Biochemist: The target is a single-stranded DNA-binding protein from Bacteroidota: MEIIGRVTKDAQVRKLKDGRELVAFSIAINDHYKTKSGEKREETTYINCSYWVNVKAAELIRKGGIVSLFGRIGLNAYKSMDGDFHAHLTFHVNAFKVIAQQKKGTAKEYQPVSAGADNDDLPF

The starting binder is a nanobody, numbered sequentially rather than by an antibody scheme: EVQLVESGGGLVQAGGSLRLSCAASGSLSDANVVGWYRQAPGKQRVVVASIYIGGKTDYSNSVKGRFTISRDNAKNTVYLQMNSLKPEDTAVYYCWLEEWLREEYWGQGTQVTVSS

This is the structural model for those sequences.
């Protein structure tokens, strides 16, 4: 499964209690459409992403960048004390490309880069 | 890793108010849920209030209408405003979060004592 979105904050290296390290980031996916009356509307979906292959990827995944992510979608779901459900989307990244980056002062443009895992044997 | 440090506990008379703070060493915006638990002497630790990712709040029936949970992501701090305090609110209050990777973190706790 492949998804494309805008990075909402610079990616961070996270260390879990068991010593595993990963690159954590979030993307926004915007959906634009028109109503029957021609009014433009926008819906935004946020997805929490994890990349376990190489922590150097955090240097490439920056706020405002557009990324293509290949991997598996997931859902964190919780039942509140009121009996209501609360859920949010997760994405386990096996491979990614940086499609576009925000340029800083000196004009420097990232080329699309790709990174991936050949195998994902984590028990998720 | 996230460290959680509670503050703002103390002794207060019934009907009074306290504001608890929980400072996090990491970003709260990535948390699945952030909340407060309390443990009265000789009792089990129970949930008091929660904020889910996306900002929705949830309260136990015993505190609903009296307590308000909030957060300030710029300060990485979550708050519990406790109004109309009762002696049965006397407990150690713990800040708790689960980040979106399902790692759980607890604070050391802060004592709240409500006198008659």
């Amino acid at each position: 499964m492949e998804i494309i979105g805008r990075v909402t904050k610079d990616a961070q290296v996270r260390k879990l209690k068991d010593g595993r390290e990963l690159v954590a980031f979030s993307i926004a996916i915007n959906d634009h459409y028109k109503t029957k009356s021609g009014e433009k509307r926008e819906e935004t979906t946020y997805i929490n992403c994890s990349y376990w292959v190489n922590v150097k990827a955090a240097e490439l995944i920056r706020k405002g960048g557009i990324v293509s992510l290949f991997g598996r979608i997931g859902l964190n779901a919780y039942k509140s004390m009121d009996g209501d459900f609360h859920a949010h989307l997760t994405f386990h990244v096996n491979a990614f490309k940086v499609i576009a980056q925000q340029k800083k002062g000196t004009a420097k443009e990232y080329q699309p880069v790709s990174a991936g895992a050949d195998n994902d044997d984590l028990p998720f | 890793e996230v460290q959680l440090v509670e503050s703002g506990g103390g002794l207060v008379q019934a009907g009074g108010s306290l504001r608890l703070s929980c400072a996090a060493s990491g970003s709260l915006s990535d948390a699945n849920v952030v909340g407060w638990y309390r443990q009265a002497p000789g009792k089990q630790r129970v949930v008091v209030a929660s904020i889910y990712i996306g900002g929705k709040t949830d309260y136990s029936n015993s505190v609903k209408g009296r307590f308000t949970i909030s957060r300030d992501n710029a300060k990485n701090t979550v708050y519990l405003q406790m109004n109309s305090l009762k002696p049965e609110d006397t407990a150690v209050y713990y800040c708790w979060l689960e980040e979106w990777l399902r790692e759980e973190y607890w604070g050391q706790g802060t004592q709240v004592t409500v006198s008659s």

Where does it sit?

Structural biologist: Mostly on the target's strands, from R14, L16 and L22 across N48 to S50 and on to N76, Y78, H86 and H88. Loops add K9, K17 and M81. Every structure and outcome here is computed, not measured. Each design is compared with the reference, meaning the best so far.

Biochemist: How does L101Y, in the binder's CDR3, change affinity?

Structural biologist: It probably leaves it unchanged. Leucine rests against target L22, and tyrosine also reaches R14 and L16. New hydrogen bonds form elsewhere, but binder D30 and E99 lose their salt bridges to target R14, so gains and losses may cancel. The starting design remains the reference.

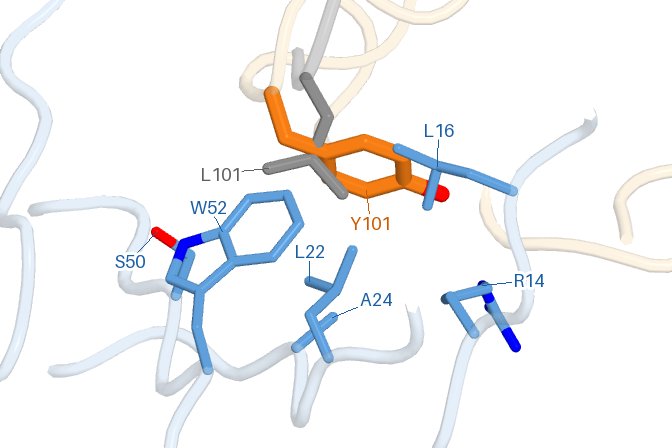
L101Y near target R14, L16 and L22, with the old side chain gray, the new one orange and target residues blue. These views use one predicted model apiece and draw its polar contacts as dashes; the text goes by what most predictions agree on, which may be fewer bonds.

Biochemist: What is the net effect of R102D, next door?

Structural biologist: A large predicted loss in binding, so it is dropped. Arginine hydrogen-bonds to target N76, whereas the aspartate design has no reliable docked structure. Swapping a long, positive side chain for a short, negative one may be the trouble.

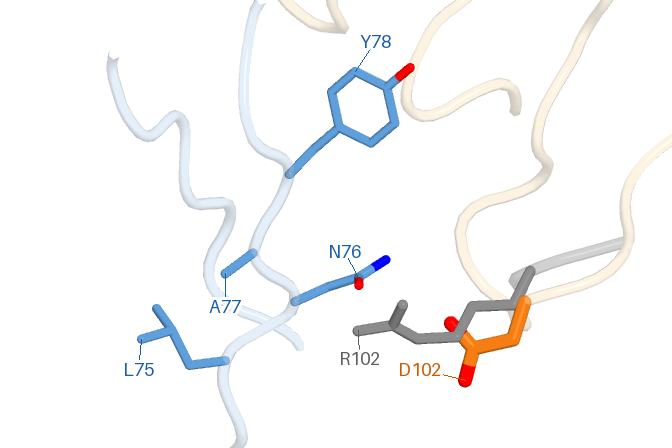
R102D beside target L75, N76 and Y78.

Biochemist: S29T in CDR1: keep or toss?

Structural biologist: Either, as predicted binding hardly moves, and serine stays. Its hydrogen bond to target K9 dwindles to a glancing contact with threonine, and binder D30 loses its bridge to target R14. Neither link seems essential.

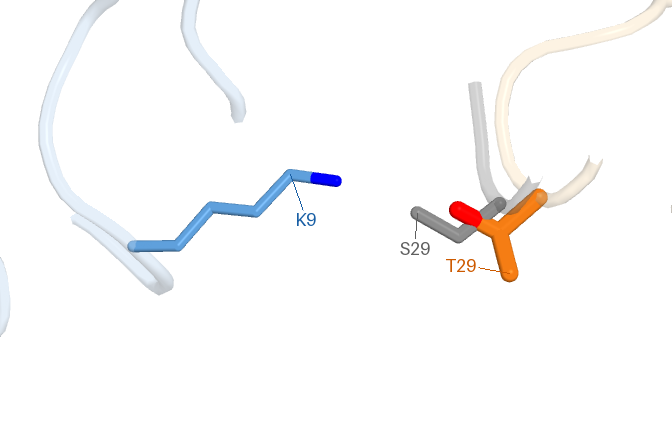
S29T beside target K9.

Biochemist: Hypothetically, would N32D in CDR1 make binding worse or better?

Structural biologist: Better, by prediction, and it becomes the reference. Asparagine hydrogen-bonds to target N76 and Y78 and lies against the Y78 ring. Aspartate preserves all that while adding a hydrogen bond and packing with H88. A similarly sized but stronger hydrogen-bond acceptor plausibly suits this cluster of donors.

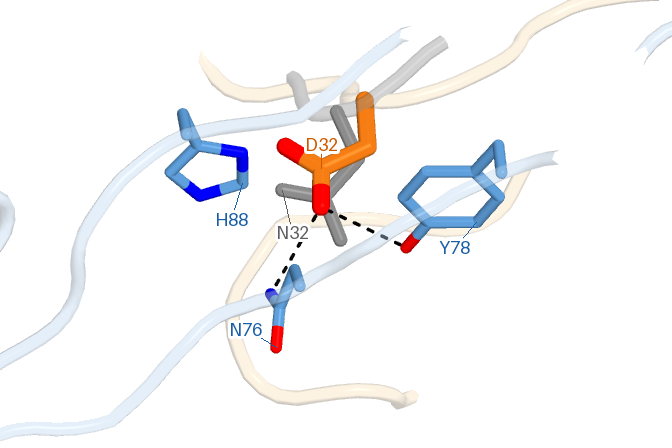
N32D among target N76, Y78 and H88.

Biochemist: What does R102K do to affinity?

Structural biologist: Probably very little, so arginine stays. In this reference it hydrogen-bonds to target N76 and Y78, while lysine only brushes N76. Since those bonds appear dispensable, I infer that the shared positive charge or long, flexible shape matters more.

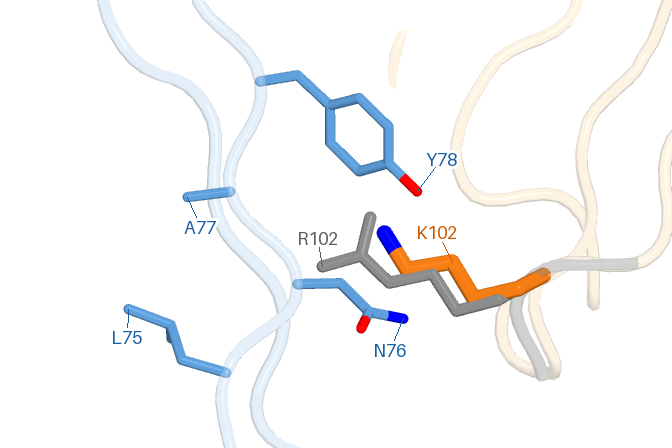
R102K beside target L75, N76 and Y78.

Biochemist: And the net effect of Y52E in CDR2?

Structural biologist: A steep loss in predicted binding, and it is discarded. The tyrosine lies against target Y78, S80 and H86; with glutamate, no convincing complex emerges. That patch probably favors a broad ring over a charge that is costly to shield from water.

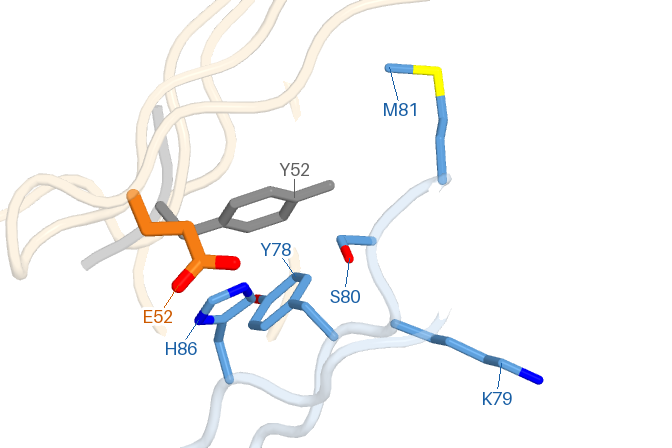
Y52E laid onto the earlier design's pose, near target Y78, S80 and H86.

Biochemist: Keep or toss W100R in CDR3?

Structural biologist: Toss; predicted binding worsens sharply. Tryptophan covers target A24, N48, C49 and S50, and its backbone hydrogen-bonds to N76. The arginine design cannot be placed with confidence. Those small, uncharged residues likely form a bed for a flat ring, with nothing to balance a positive charge.

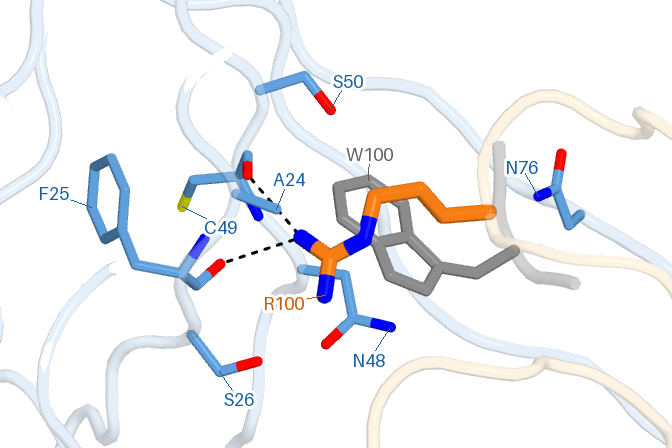
W100R over target A24, N48, C49 and S50.

Biochemist: Would S29Q make the binder worse or better?

Structural biologist: Neither, in the prediction, so the reference holds. Serine only grazes target K9 here, and glutamine makes no lasting contact. Binder D30 loses a salt bridge to target K9 while binder K56 gains one to target D84. Position 29 looks peripheral.

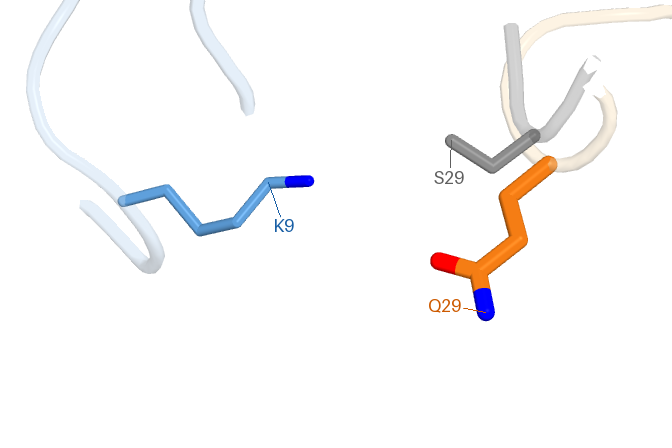
S29Q near target K9.

Biochemist: How does L101M affect affinity?

Structural biologist: It probably stays level, and leucine is retained. Leucine now touches target L16 and L22, while methionine touches R14 and L22. This patch seems to accept hydrophobic side chains of several shapes.

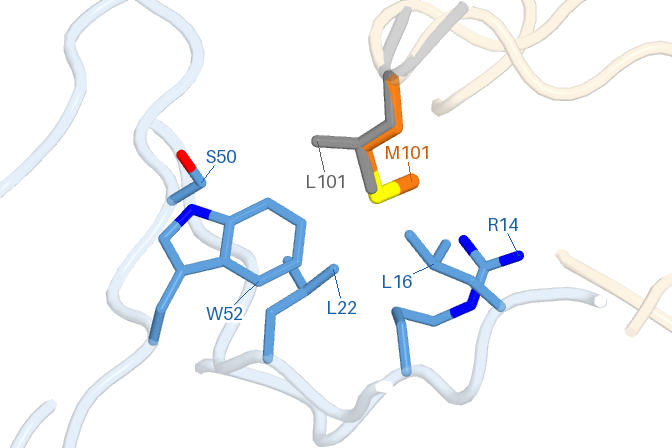
L101M near target R14, L16 and L22.

Biochemist: What does R102A do to binding overall?

Structural biologist: It brings a large predicted loss and is set aside. Arginine's contacts with target N76 and Y78 give way to a complex too uncertain to interpret. Alanine introduces no negative charge, so simply losing the long, basic side chain seems enough to hurt.

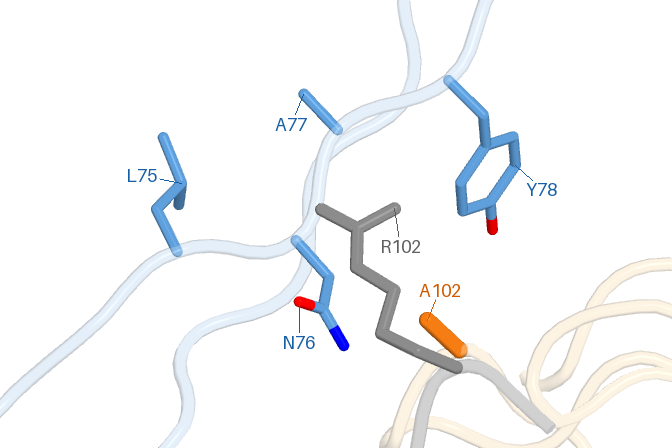
R102A beside target L75, N76 and Y78.

Biochemist: R102W, then: keep or toss?

Structural biologist: Toss; binding is predicted to fall a long way. Where arginine bonds to target N76 and Y78, tryptophan yields no dependable pose. Bulk alone apparently cannot replace a flexible, positive side chain.

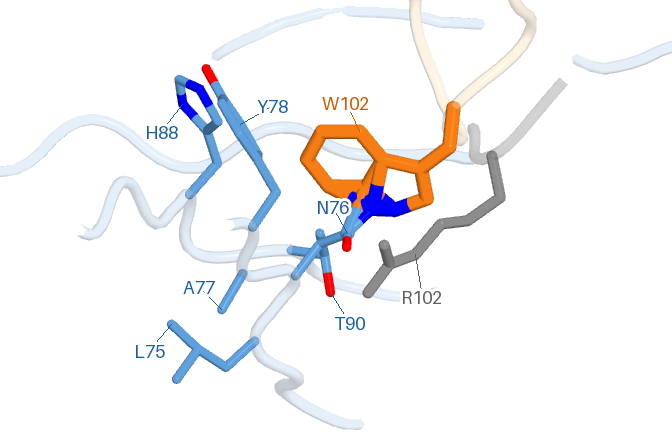
R102W near target N76, Y78, H88 and T90.

Biochemist: Would E98Q in CDR3 help or hurt?

Structural biologist: Neither is expected, and glutamate stays. It both hydrogen-bonds to target Y78 and leans on it, whereas glutamine keeps only the packing. The bond and the charge seem to contribute little.

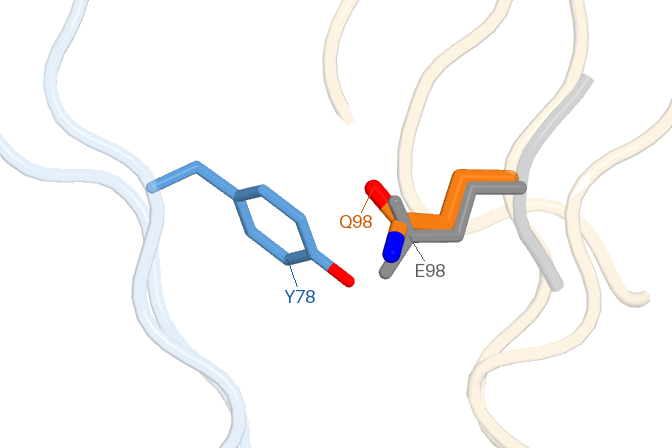
E98Q beside target Y78.

Biochemist: How does I53R in CDR2 change affinity?

Structural biologist: It probably raises it, and this is the new reference. Isoleucine sits against target H88, and so does arginine, so the contacts don't explain the gain. Arginine can pack with its stem while leaving a charged tip in water, but that is only a possible reason.

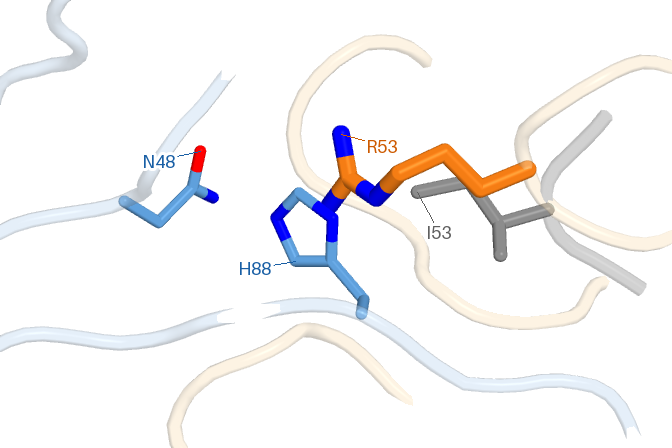
I53R near target N48 and H88.

Biochemist: On this new reference, what is the net effect of S29Q?

Structural biologist: Essentially none is predicted, and serine stays again. This time it hydrogen-bonds to target K9, which glutamine merely skims. That bond comes and goes with little apparent consequence.

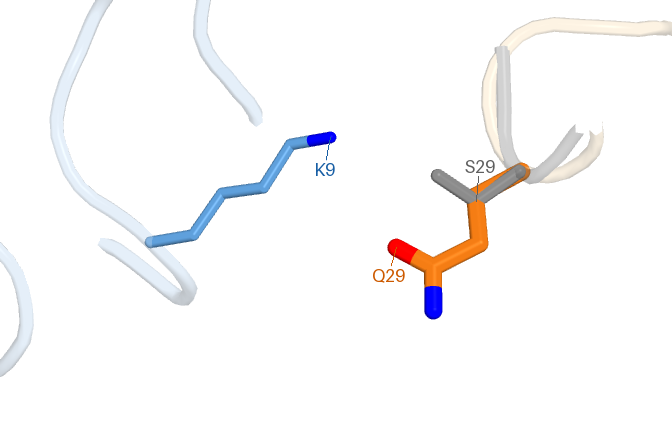
S29Q near target K9.

Biochemist: Do we keep L101P or toss it?

Structural biologist: Toss; modelled binding is much worse. Leucine nestles against target L16 and L22, but the proline design finds no credible binding position. Since tyrosine and methionine are tolerated, I suspect proline's short reach and constrained backbone, which could distort CDR3 between W100 and R102.

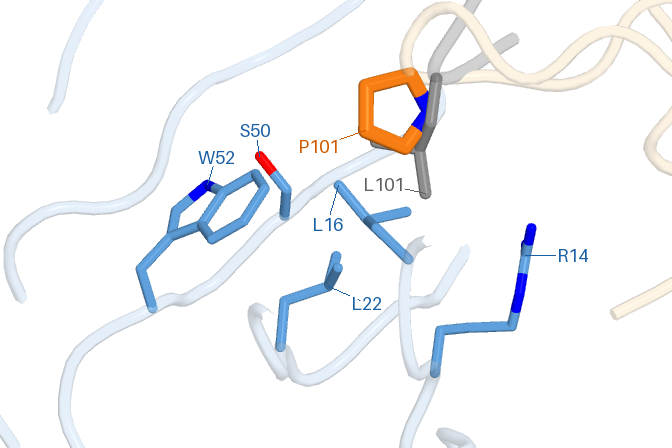
L101P laid onto the earlier design's pose, near target R14, L16 and L22.

Biochemist: Would R102Y leave the binder worse off or better?

Structural biologist: Far worse, as predicted, so it goes no further. Arginine here hydrogen-bonds to target N76 and the backbone of L75; with tyrosine the docking is unresolved. Even a ring that can donate a hydrogen bond seems no substitute for a long, basic side chain.

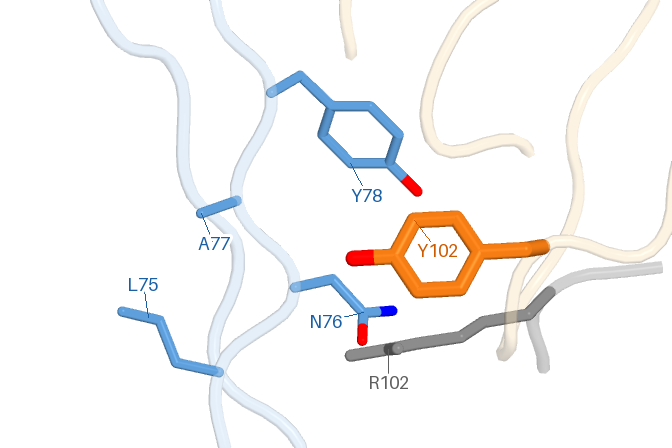
R102Y laid onto the earlier design's pose, beside target L75, N76 and Y78.

Biochemist: What happens to affinity with E99T in CDR3?

Structural biologist: It probably rises, and this design takes over as the reference. Glutamate forms a salt bridge with target R14, while threonine has only a faint contact with Y78, so the contacts don't account for the improvement. Exposed salt bridges often contribute little, and threonine might favor the loop's bound shape.

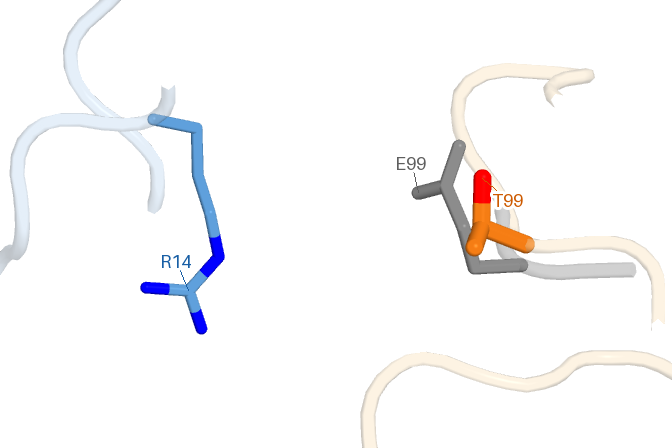
E99T near target R14.

Biochemist: And the net effect of D32L?

Structural biologist: A large loss in predicted binding, so aspartate stays. Leucine still fits against target N76, Y78 and H88 but cannot make aspartate's hydrogen bonds to N76 and Y78. Elsewhere, binder Y52 gains contact with target S80 and binder R53 bonds to target N48, while binder V33 and L101 lose packing. Since asparagine and aspartate both supply those bonds, covering the polar groups without a partner is the likely cost.

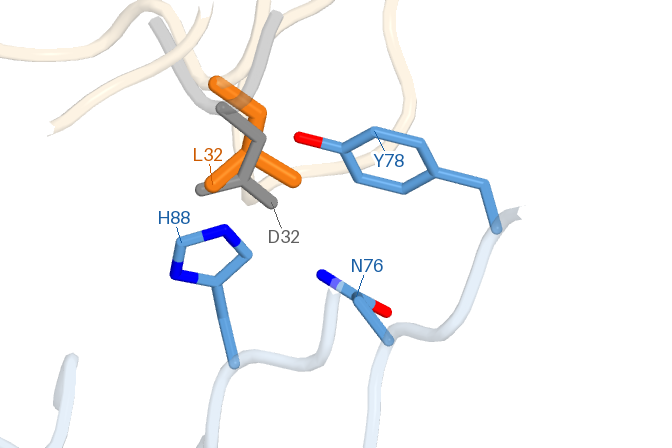
D32L among target N76, Y78 and H88.

Biochemist: Which design comes out best?

Structural biologist: The one carrying N32D, I53R and E99T. It is predicted to bind far better than the start, with a confidently modelled interface: EVQLVESGGGLVQAGGSLRLSCAASGSLSDADVVGWYRQAPGKQRVVVASIYRGGKTDYSNSVKGRFTISRDNAKNTVYLQMNSLKPEDTAVYYCWLETWLREEYWGQGTQVTVSS

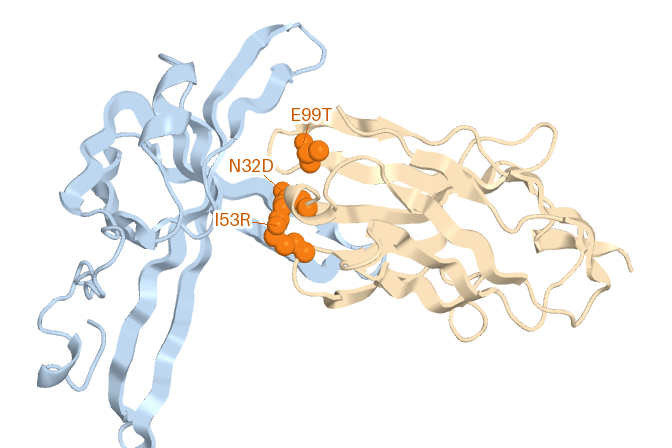
The final complex, with the target pale blue, the binder pale orange and side chains that differ from the start as orange spheres.

Biochemist: So what does this target want from a binder?

Structural biologist: The predictions favor an interface carried by binder positions 32, 52, 100 and 102. Position 32 suits a small hydrogen-bond acceptor, preferably aspartate, facing target N76 and Y78. Tyrosine at 52 covers target Y78 and H86, and tryptophan at 100 covers A24 and N48 to S50. Position 102 needs arginine or lysine near target N76.

Around that core, they favor arginine at 53, threonine at 99, and leucine, methionine or tyrosine at 101 against target L22. Positions 29 and 98 tolerate the polar swaps tried. Binder V47 and D58 against target M81, and binder E103 to Y105 against target K17, complete the edges, though their importance is untested.

Avoid leucine at 32, glutamate at 52, arginine at 100, proline at 101, and acidic, tiny or aromatic residues at 102. And don't assume that an extra contact or salt bridge means tighter predicted binding.